# Fitting a helical minibinder to a MazZ domain protein

A site that mixes nonpolar side chains with charges of both signs poses a double problem: a binder must cover the nonpolar surface without stranding a charge away from water or a partner. The target here, a dATP/dGTP diphosphohydrolase MazZ domain-containing protein from Gammaproteobacteria, presented such a site to an 80-residue minibinder. Binding was never measured; all structures and effects described were computed predictions.

Target sequence: MMREDTYPGLEADDFGGMTPIGNTIRDAWAFGLLPEGETCGGWTLRALQRVHEQVVAVWEDCEYDTARLPAEWRAAHERIHMAAIARALELGWKPEERELPPVPKPGGRD

Starting binder: SEERIRQLSELESIENLAEKLTAKTGRRRRRRPNDPNDPKVRRMVEALEFLQSLVEIAFPSGEAEKIQRKIRKALKILRQ

Predicted complex (target, then binder):
Amino acid sequence: MMREDTYPGLEADDFGGMTPIGNTIRDAWAFGLLPEGETCGGWTLRALQRVHEQVVAVWEDCEYDTARLPAEWRAAHERIHMAAIARALELGWKPEERELPPVPKPGGRD
Amino acid sequence: SEERIRQLSELESIENLAEKLTAKTGRRRRRRPNDPNDPKVRRMVEALEFLQSLVEIAFPSGEAEKIQRKIRKALKILRQ
Repeated sequence: MMREDTYPGLEADDFGGMTPIGNTIRDAWAFGLLPEGETCGGWTLRALQRVHEQVVAVWEDCEYDTARLPAEWRAAHERIHMAAIARALELGWKPEERELPPVPKPGGRD
Repeated sequence: SEERIRQLSELESIENLAEKLTAKTGRRRRRRPNDPNDPKVRRMVEALEFLQSLVEIAFPSGEAEKIQRKIRKALKILRQ
């Protein structure tokens, strides 16, 4: 795995991307900033920071409140992050090793 | 080296974002410490953790110590 100023991609990241970078990539999917499924493998850190800035701008516009997101983006955000948690659990991810990250609350399909 | 100068300029930009995120919290004493379950706090923590991850990957030691320290301080403030 190469780590010379590039990101290895969601699949190579811890538990399919249960990391701050992985969370940001999934936010970018939900907000239409990246095509859903883009894993950003081989992307430079500069390119990832450009996406990150756009994601933060979306959060700033809604005062960091998920309830203020447009309904389509709020629904996508919940669905995408719930799927990521389910996959991470299949890979052996244990939320108890971190303080409860309350980010993706199971909406209704638990 | 020219690429390193550009990377350090990007890290300065990262530092400014970290300070901006910290300034947006209600850290004033008229309330209580930040609630770690508050959605605003969680989003800001995630943004700073992204920046921390980026810096750790790009600069494993030495060159970004000041910025890493500022990010850690900002995270500590938000988590209090």

At the start, the binder's first helix formed salt bridges from Glu10 to target Arg50 and from Lys20 to target Glu60. Its second helix supplied most of the packing, running from target Trp59 and Tyr64 past His52 to Ile21 and Leu45. Each trial modified the running best and was judged against it.

## 1. F50Y

What F50Y did was sharply reduce predicted binding. Binder Phe50 had nestled among target Pro20, Ile21, Thr24, Leu48 and His52, whereas the tyrosine variant could not be placed reliably. The added hydroxyl probably lacked room or a hydrogen-bonding partner in this largely nonpolar pocket. Phenylalanine was retained.

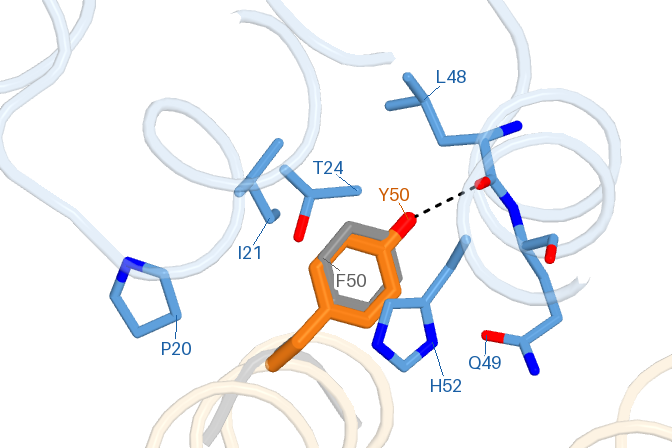
F50Y, with the old side chain in gray, the new one in orange, and target residues including Pro20, Ile21 and His52 in blue. These views use one predicted model apiece and draw its polar contacts as dashes; the discussion ignores those that don't recur across predictions.

## 2. R42E/F50M

R42E/F50M made predicted binding weaker and was discarded. Binder Met50 kept much of the ring's packing but missed target Leu48, the binder shifted, and its Glu10 lost the bridge to target Arg50. Binder position 42 had no stable contact before or after. A flexible chain may have filled the pocket less well, though the charge reversal could also have contributed.

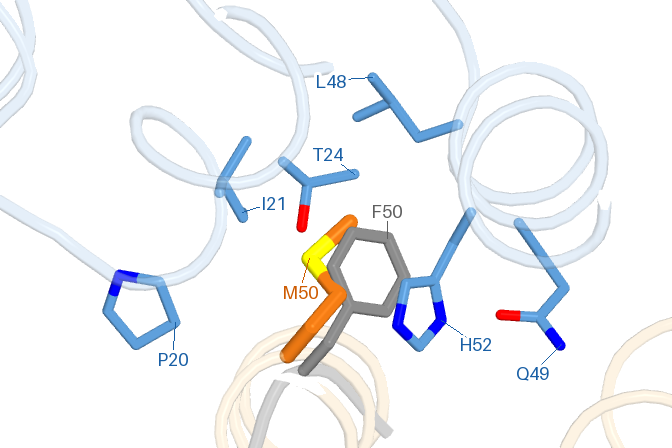
F50M among target Pro20, Ile21, Thr24, Leu48 and His52.

## 3. K40V

The predicted effect of K40V on affinity was beneficial. Binder Lys40 had rested against target Glu63 and Tyr64; valine lay against Tyr64 and Asp65. A compact nonpolar group plausibly suited the aromatic ring better. Binder Phe50 also reached target Qln49, although binder Arg43 lost its hydrogen bond to target Thr66. This variant became the running best.

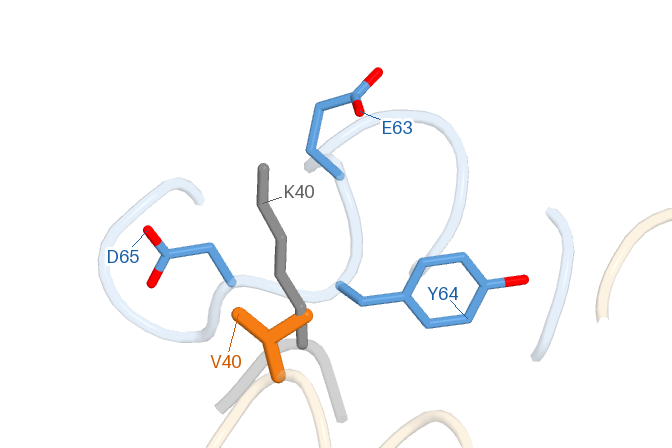
K40V beside target Glu63, Tyr64 and Asp65.

## 4. R43G/F59W

When R43G/F59W was modeled, the complex was greatly destabilized, and the pair was dropped. Binder Arg43 had covered target Trp59 and Tyr64, while binder Phe59, in a loop, had no lasting contact. No dependable arrangement emerged afterward. Glycine may have removed packing and loosened the helix, but its effect was not separated from the tryptophan's.

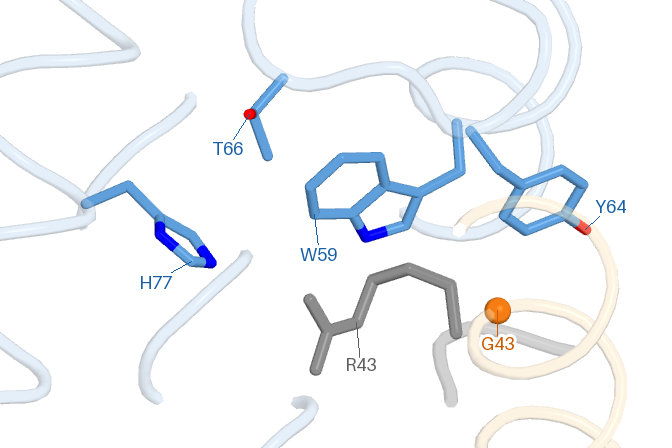
R43G near target Trp59, Tyr64 and Thr66.

## 5. R43H/Q52E

The R43H/Q52E variant's predicted affinity decreased, so neither replacement was kept. Binder His43 preserved the packing on target Trp59 and Tyr64 and added a hydrogen bond to Thr66. Binder position 52 stayed free of stable contacts, and binder Glu10 gained a salt bridge to target Arg46. These apparently favorable contacts did not explain the decline.

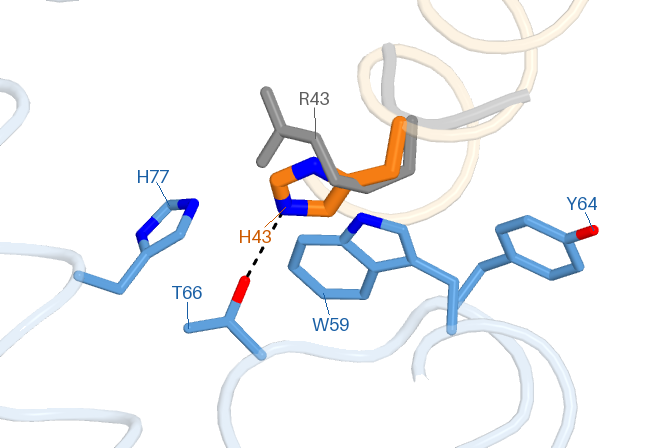
R43H beside target Trp59, Tyr64 and Thr66.

## 6. E3R/A47Q/S53A

With E3R/A47Q/S53A, the binder's predicted hold on the target was tighter. Binder Arg3 formed salt bridges with target Glu4 and Asp5, where glutamate had found no partner. Binder Ala47 had only grazed target His52 and Val56; the longer glutamine hydrogen-bonded to His52 and lay against Val56 and Trp59. Binder Ala53 settled onto target Pro20. Complementary charge and fuller packing may both have helped, and the replacements were carried forward together.

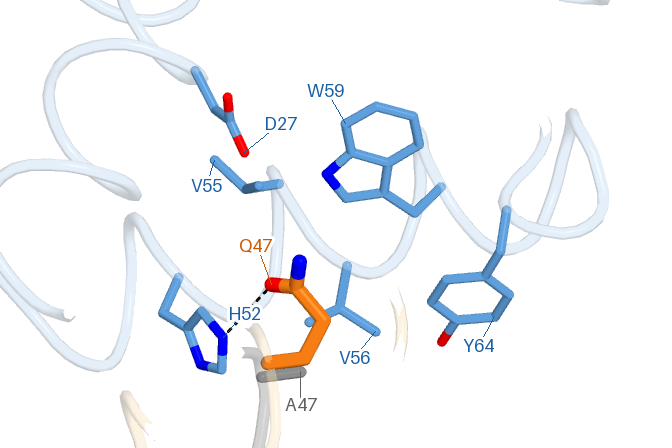
A47Q facing target His52, Val56 and Trp59.

## 7. E49D

What E49D did was greatly reduce predicted binding. In the running best, binder Glu49 lay on target Pro20 and formed a salt bridge with Arg98. Aspartate, a methylene shorter, kept only the packing. The binder shifted, and its Ser13 lost a hydrogen bond to target Glu53. In this pose, the acid's reach seemed to matter, and glutamate stayed.

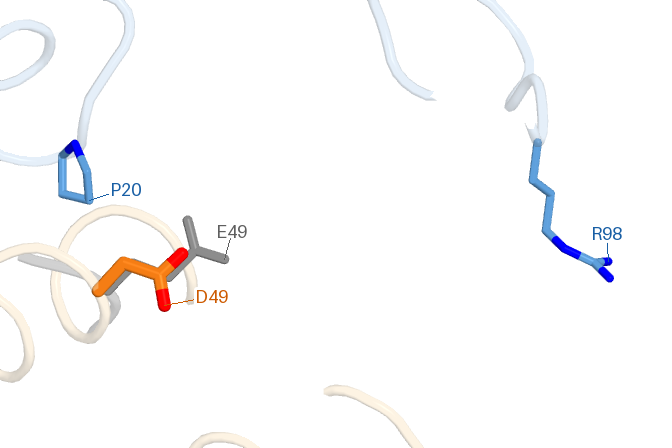
E49D with target Pro20 and Arg98.

## 8. R43H/L51F

R43H/L51F made modeled binding weaker and was set aside. Binder position 43 still met target Trp59 and Tyr64, and binder position 51 still met target His52. However, the binder moved, and its Ser13, Ile14 and Leu17 lost contacts with target Glu53, Gln49 and Val56, respectively. The bulkier Phe51 may have displaced the first helix, though it was not tested alone.

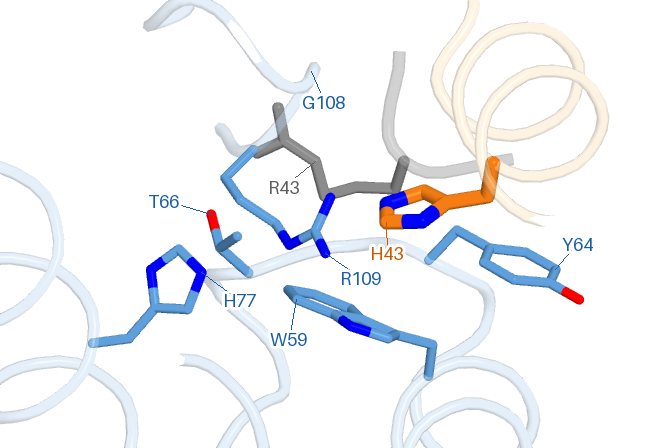
R43H near target Trp59, Tyr64, Thr66 and His77.

## 9. V40L/R42K

The expected effect of V40L/R42K on affinity was strongly detrimental, and the running best stood. Binder Leu40 kept target Tyr64 but lost Asp65, while binder Lys42 gave up arginine's faint contact with target Arg98 and Glu99. Binder Leu21 also left target Tyr64, and binder Ala53 left target Pro20. Leucine's shape may have disturbed the fit, but these modest changes hardly explained so large a loss.

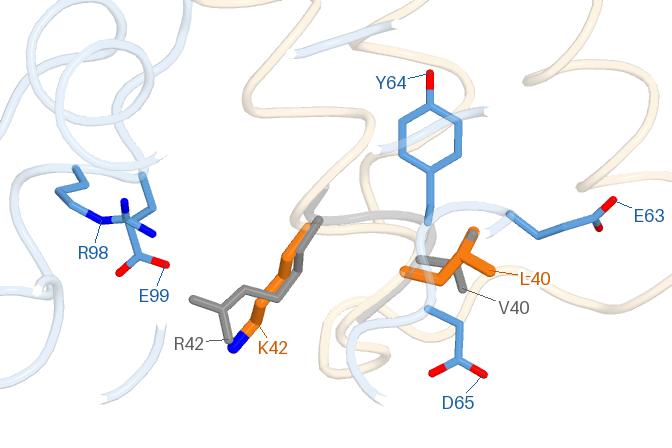
V40L/R42K with target Tyr64, Asp65, Arg98 and Glu99.

## 10. S13E/R43H/E49D

When S13E/R43H/E49D was modeled, the complex was destabilized. Binder Glu13 traded serine's hydrogen bond to target Glu53 for salt bridges with Arg46 and Arg50. In the shifted pose, binder His43 left target Trp59, lay against Val56, Glu60 and Tyr64, and hydrogen-bonded to Glu60. Binder Asp49 again lacked the bridge to target Arg98. Having been harmful alone in this background, E49D was the likeliest cause. Nothing was carried forward.

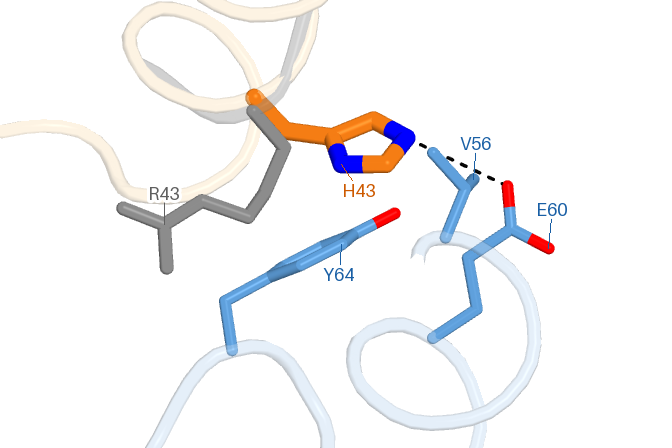
R43H beside target Val56, Glu60 and Tyr64, with the old binder superimposed on the new pose.

## 11. I14Q/R42Y

The I14Q/R42Y variant's computed affinity decreased, and it was discarded. Where arginine had only brushed the target, binder Tyr42 hydrogen-bonded to the backbone of target Glu99 and lay along Leu100, Pro101 and Pro102. But binder Gln14 lost most of isoleucine's packing on target Gln49, and hydrogen bonds from binder Ser13 and Glu46 to target Glu53 and Asn23 disappeared. These losses apparently outweighed the gains near the target's C-terminus.

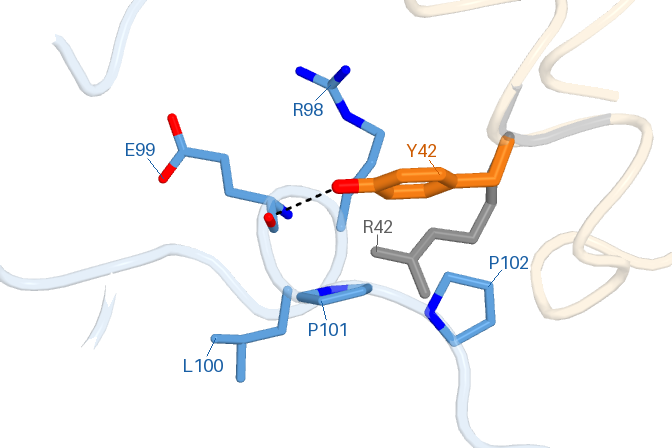
R42Y alongside target Arg98 through Pro102.

## 12. S13E/F59G

With S13E/F59G, the binder's predicted hold was tighter, giving a new running best. Binder Glu13 exchanged serine's hydrogen bond for salt bridges with target Arg46 and Arg50, despite lying near the like-charged target Glu53. The binder repositioned: its Arg6 moved from target Arg46 to pair with Asp5, and its Ser9 hydrogen-bonded to Arg46. Better charge matching probably helped, although binder Gly59, which had no stable contact, could have acted through its loop.

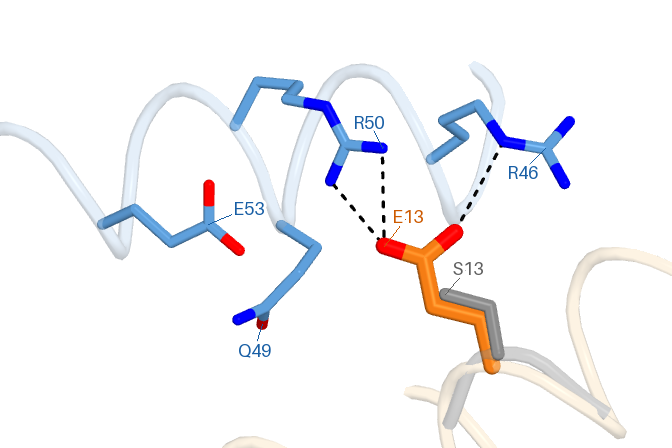
S13E among target Arg46, Arg50 and Glu53, with the old binder superimposed on the new pose.

## 13. Q7K/L17A

What Q7K/L17A did was leave predicted binding about as it was. Binder Lys7, like glutamine, merely skimmed target Asp5, and binder Ala17 lost most of leucine's contact with target Gln49. As the pose shifted, binder Arg6 lost its bridge to target Asp5, while binder Val40 and Arg43 gained packing on target Tyr64 and Trp59. The changes seemed to cancel, and the pair was not adopted.

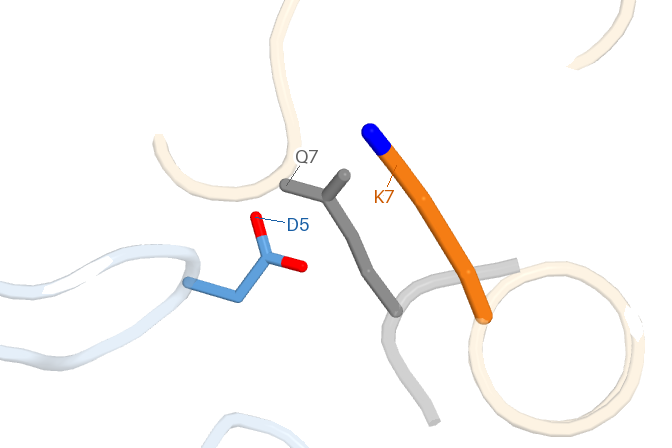
Q7K near target Asp5.

## 14. E46G/E49D

E46G/E49D made predicted binding essentially no different, and the running best stood. Binder Gly46 gave up glutamate's hydrogen bond and packing with target His52, while binder Asp49 rested on target Pro20. By now binder Glu49 had only grazed Pro20 and no longer bridged to target Arg98, which may explain why shortening it was tolerated here.

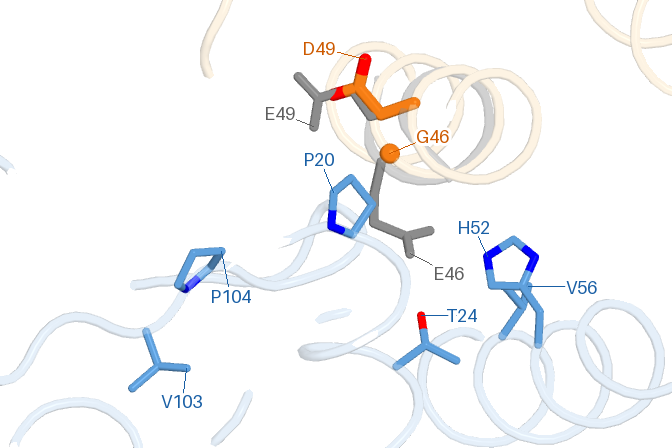
E46G/E49D with target Pro20, Thr24, His52 and Val56.

## 15. T25I/R43H

The predicted effect of T25I/R43H on affinity was beneficial, and both were kept. Binder Arg43 had touched target Tyr64 and formed a salt bridge with Glu60; histidine instead lay against Trp59 and Tyr64, and binder Val40 regained Tyr64. Binder position 25 had no persistent contact in either form. Since histidine had appeared in earlier losing combinations, the gain may have depended on the altered pose, the absence of those companions, or an indirect effect of Ile25.

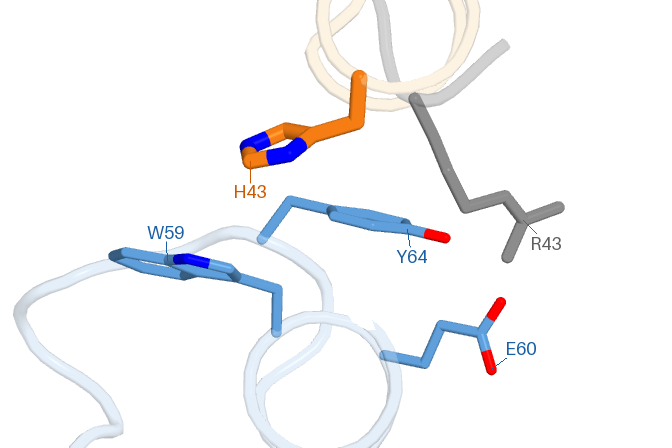
R43H beside target Trp59, Glu60 and Tyr64.

## 16. E10R/R42M/Q47F

When E10R/R42M/Q47F was modeled, the complex was severely destabilized, and the set was rejected. Binder Arg10 paired with target Asp5 but forfeited glutamate's hydrogen bonds to the backbone of target Leu45 and Arg46. Binder Phe47 left target His52 for Trp59 and Tyr64, and binder Met42 scarcely reached target Val103. The binder shifted, losing the polar links of its Arg6 and Ser9. Disruption of this first-helix network was a plausible cause, though none was isolated.

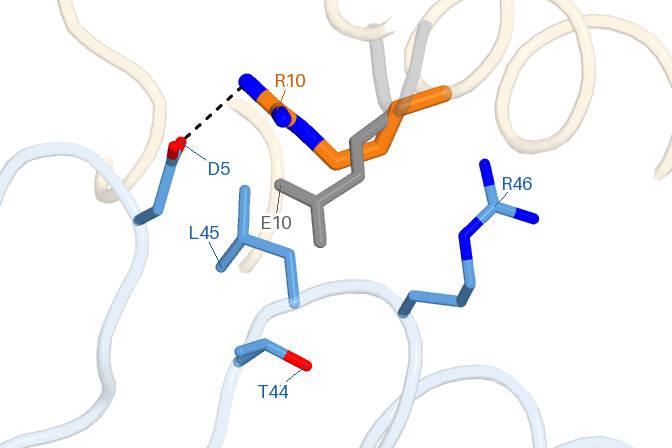
E10R among target Asp5, Thr44, Leu45 and Arg46.

## 17. F50I

The F50I variant's predicted affinity decreased, so phenylalanine remained. Binder Ile50 kept target Pro20 and His52 but lost Ile21, Thr24, Leu48 and Gln49. The shorter, branched side chain probably could not span the pocket as the flat ring had.

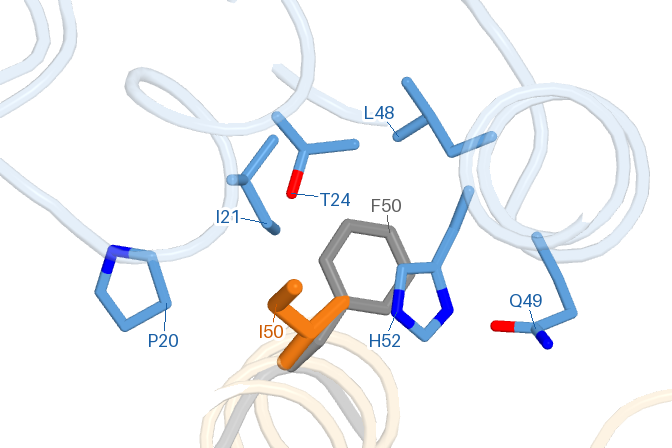
F50I among target Pro20, Ile21, Thr24, Leu48, Gln49 and His52.

## What the predictions favored

The overall best design came from trial 15 and carried E3R/S13E/T25I/K40V/R43H/A47Q/S53A/F59G. It was predicted to bind far better than the starting design, with a confidently modeled interface.

Final binder: SERRIRQLSELEEIENLAEKLTAKIGRRRRRRPNDPNDPVVRHMVEQLEFLQALVEIAGPSGEAEKIQRKIRKALKILRQ

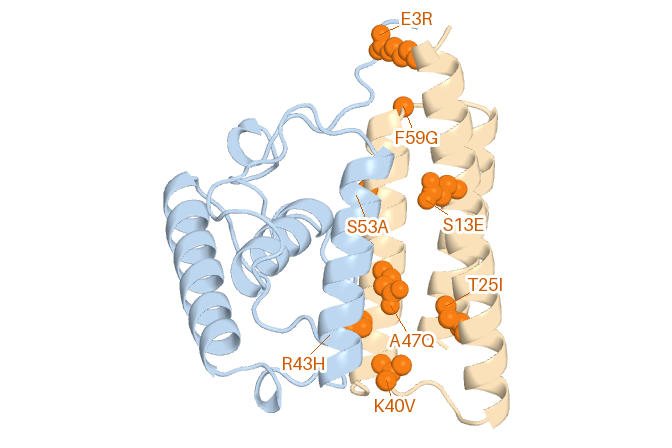
The final complex, with the target in pale blue, the binder in pale orange and side chains differing from the start as orange spheres.

The predictions favored phenylalanine at binder position 50, in the pocket around target Ile21, Leu48 and His52, with nonpolar binder Ala53, Leu54 and Ile57 extending the packing. They favored compact valine at binder position 40 against target Tyr64. Binder Gln47, beside target His52 and Val56, and binder His43, against target Trp59 and Tyr64, were supported only in combinations, and histidine only in one.

Along the first helix, the predictions favored matched charges: binder Arg3 and Arg6 toward target Asp5, binder Glu13 toward target Arg46 and Arg50, and binder Glu10 hydrogen-bonding to the backbone of target Leu45 and Arg46.

They disfavored tyrosine, methionine or isoleucine at binder position 50, and shortening binder Glu49 while it reached target Arg98. Combinations placing glycine at binder position 43, leucine at 40 or arginine at 10 fared especially poorly, and new local contacts often failed to repay the loss of established ones elsewhere.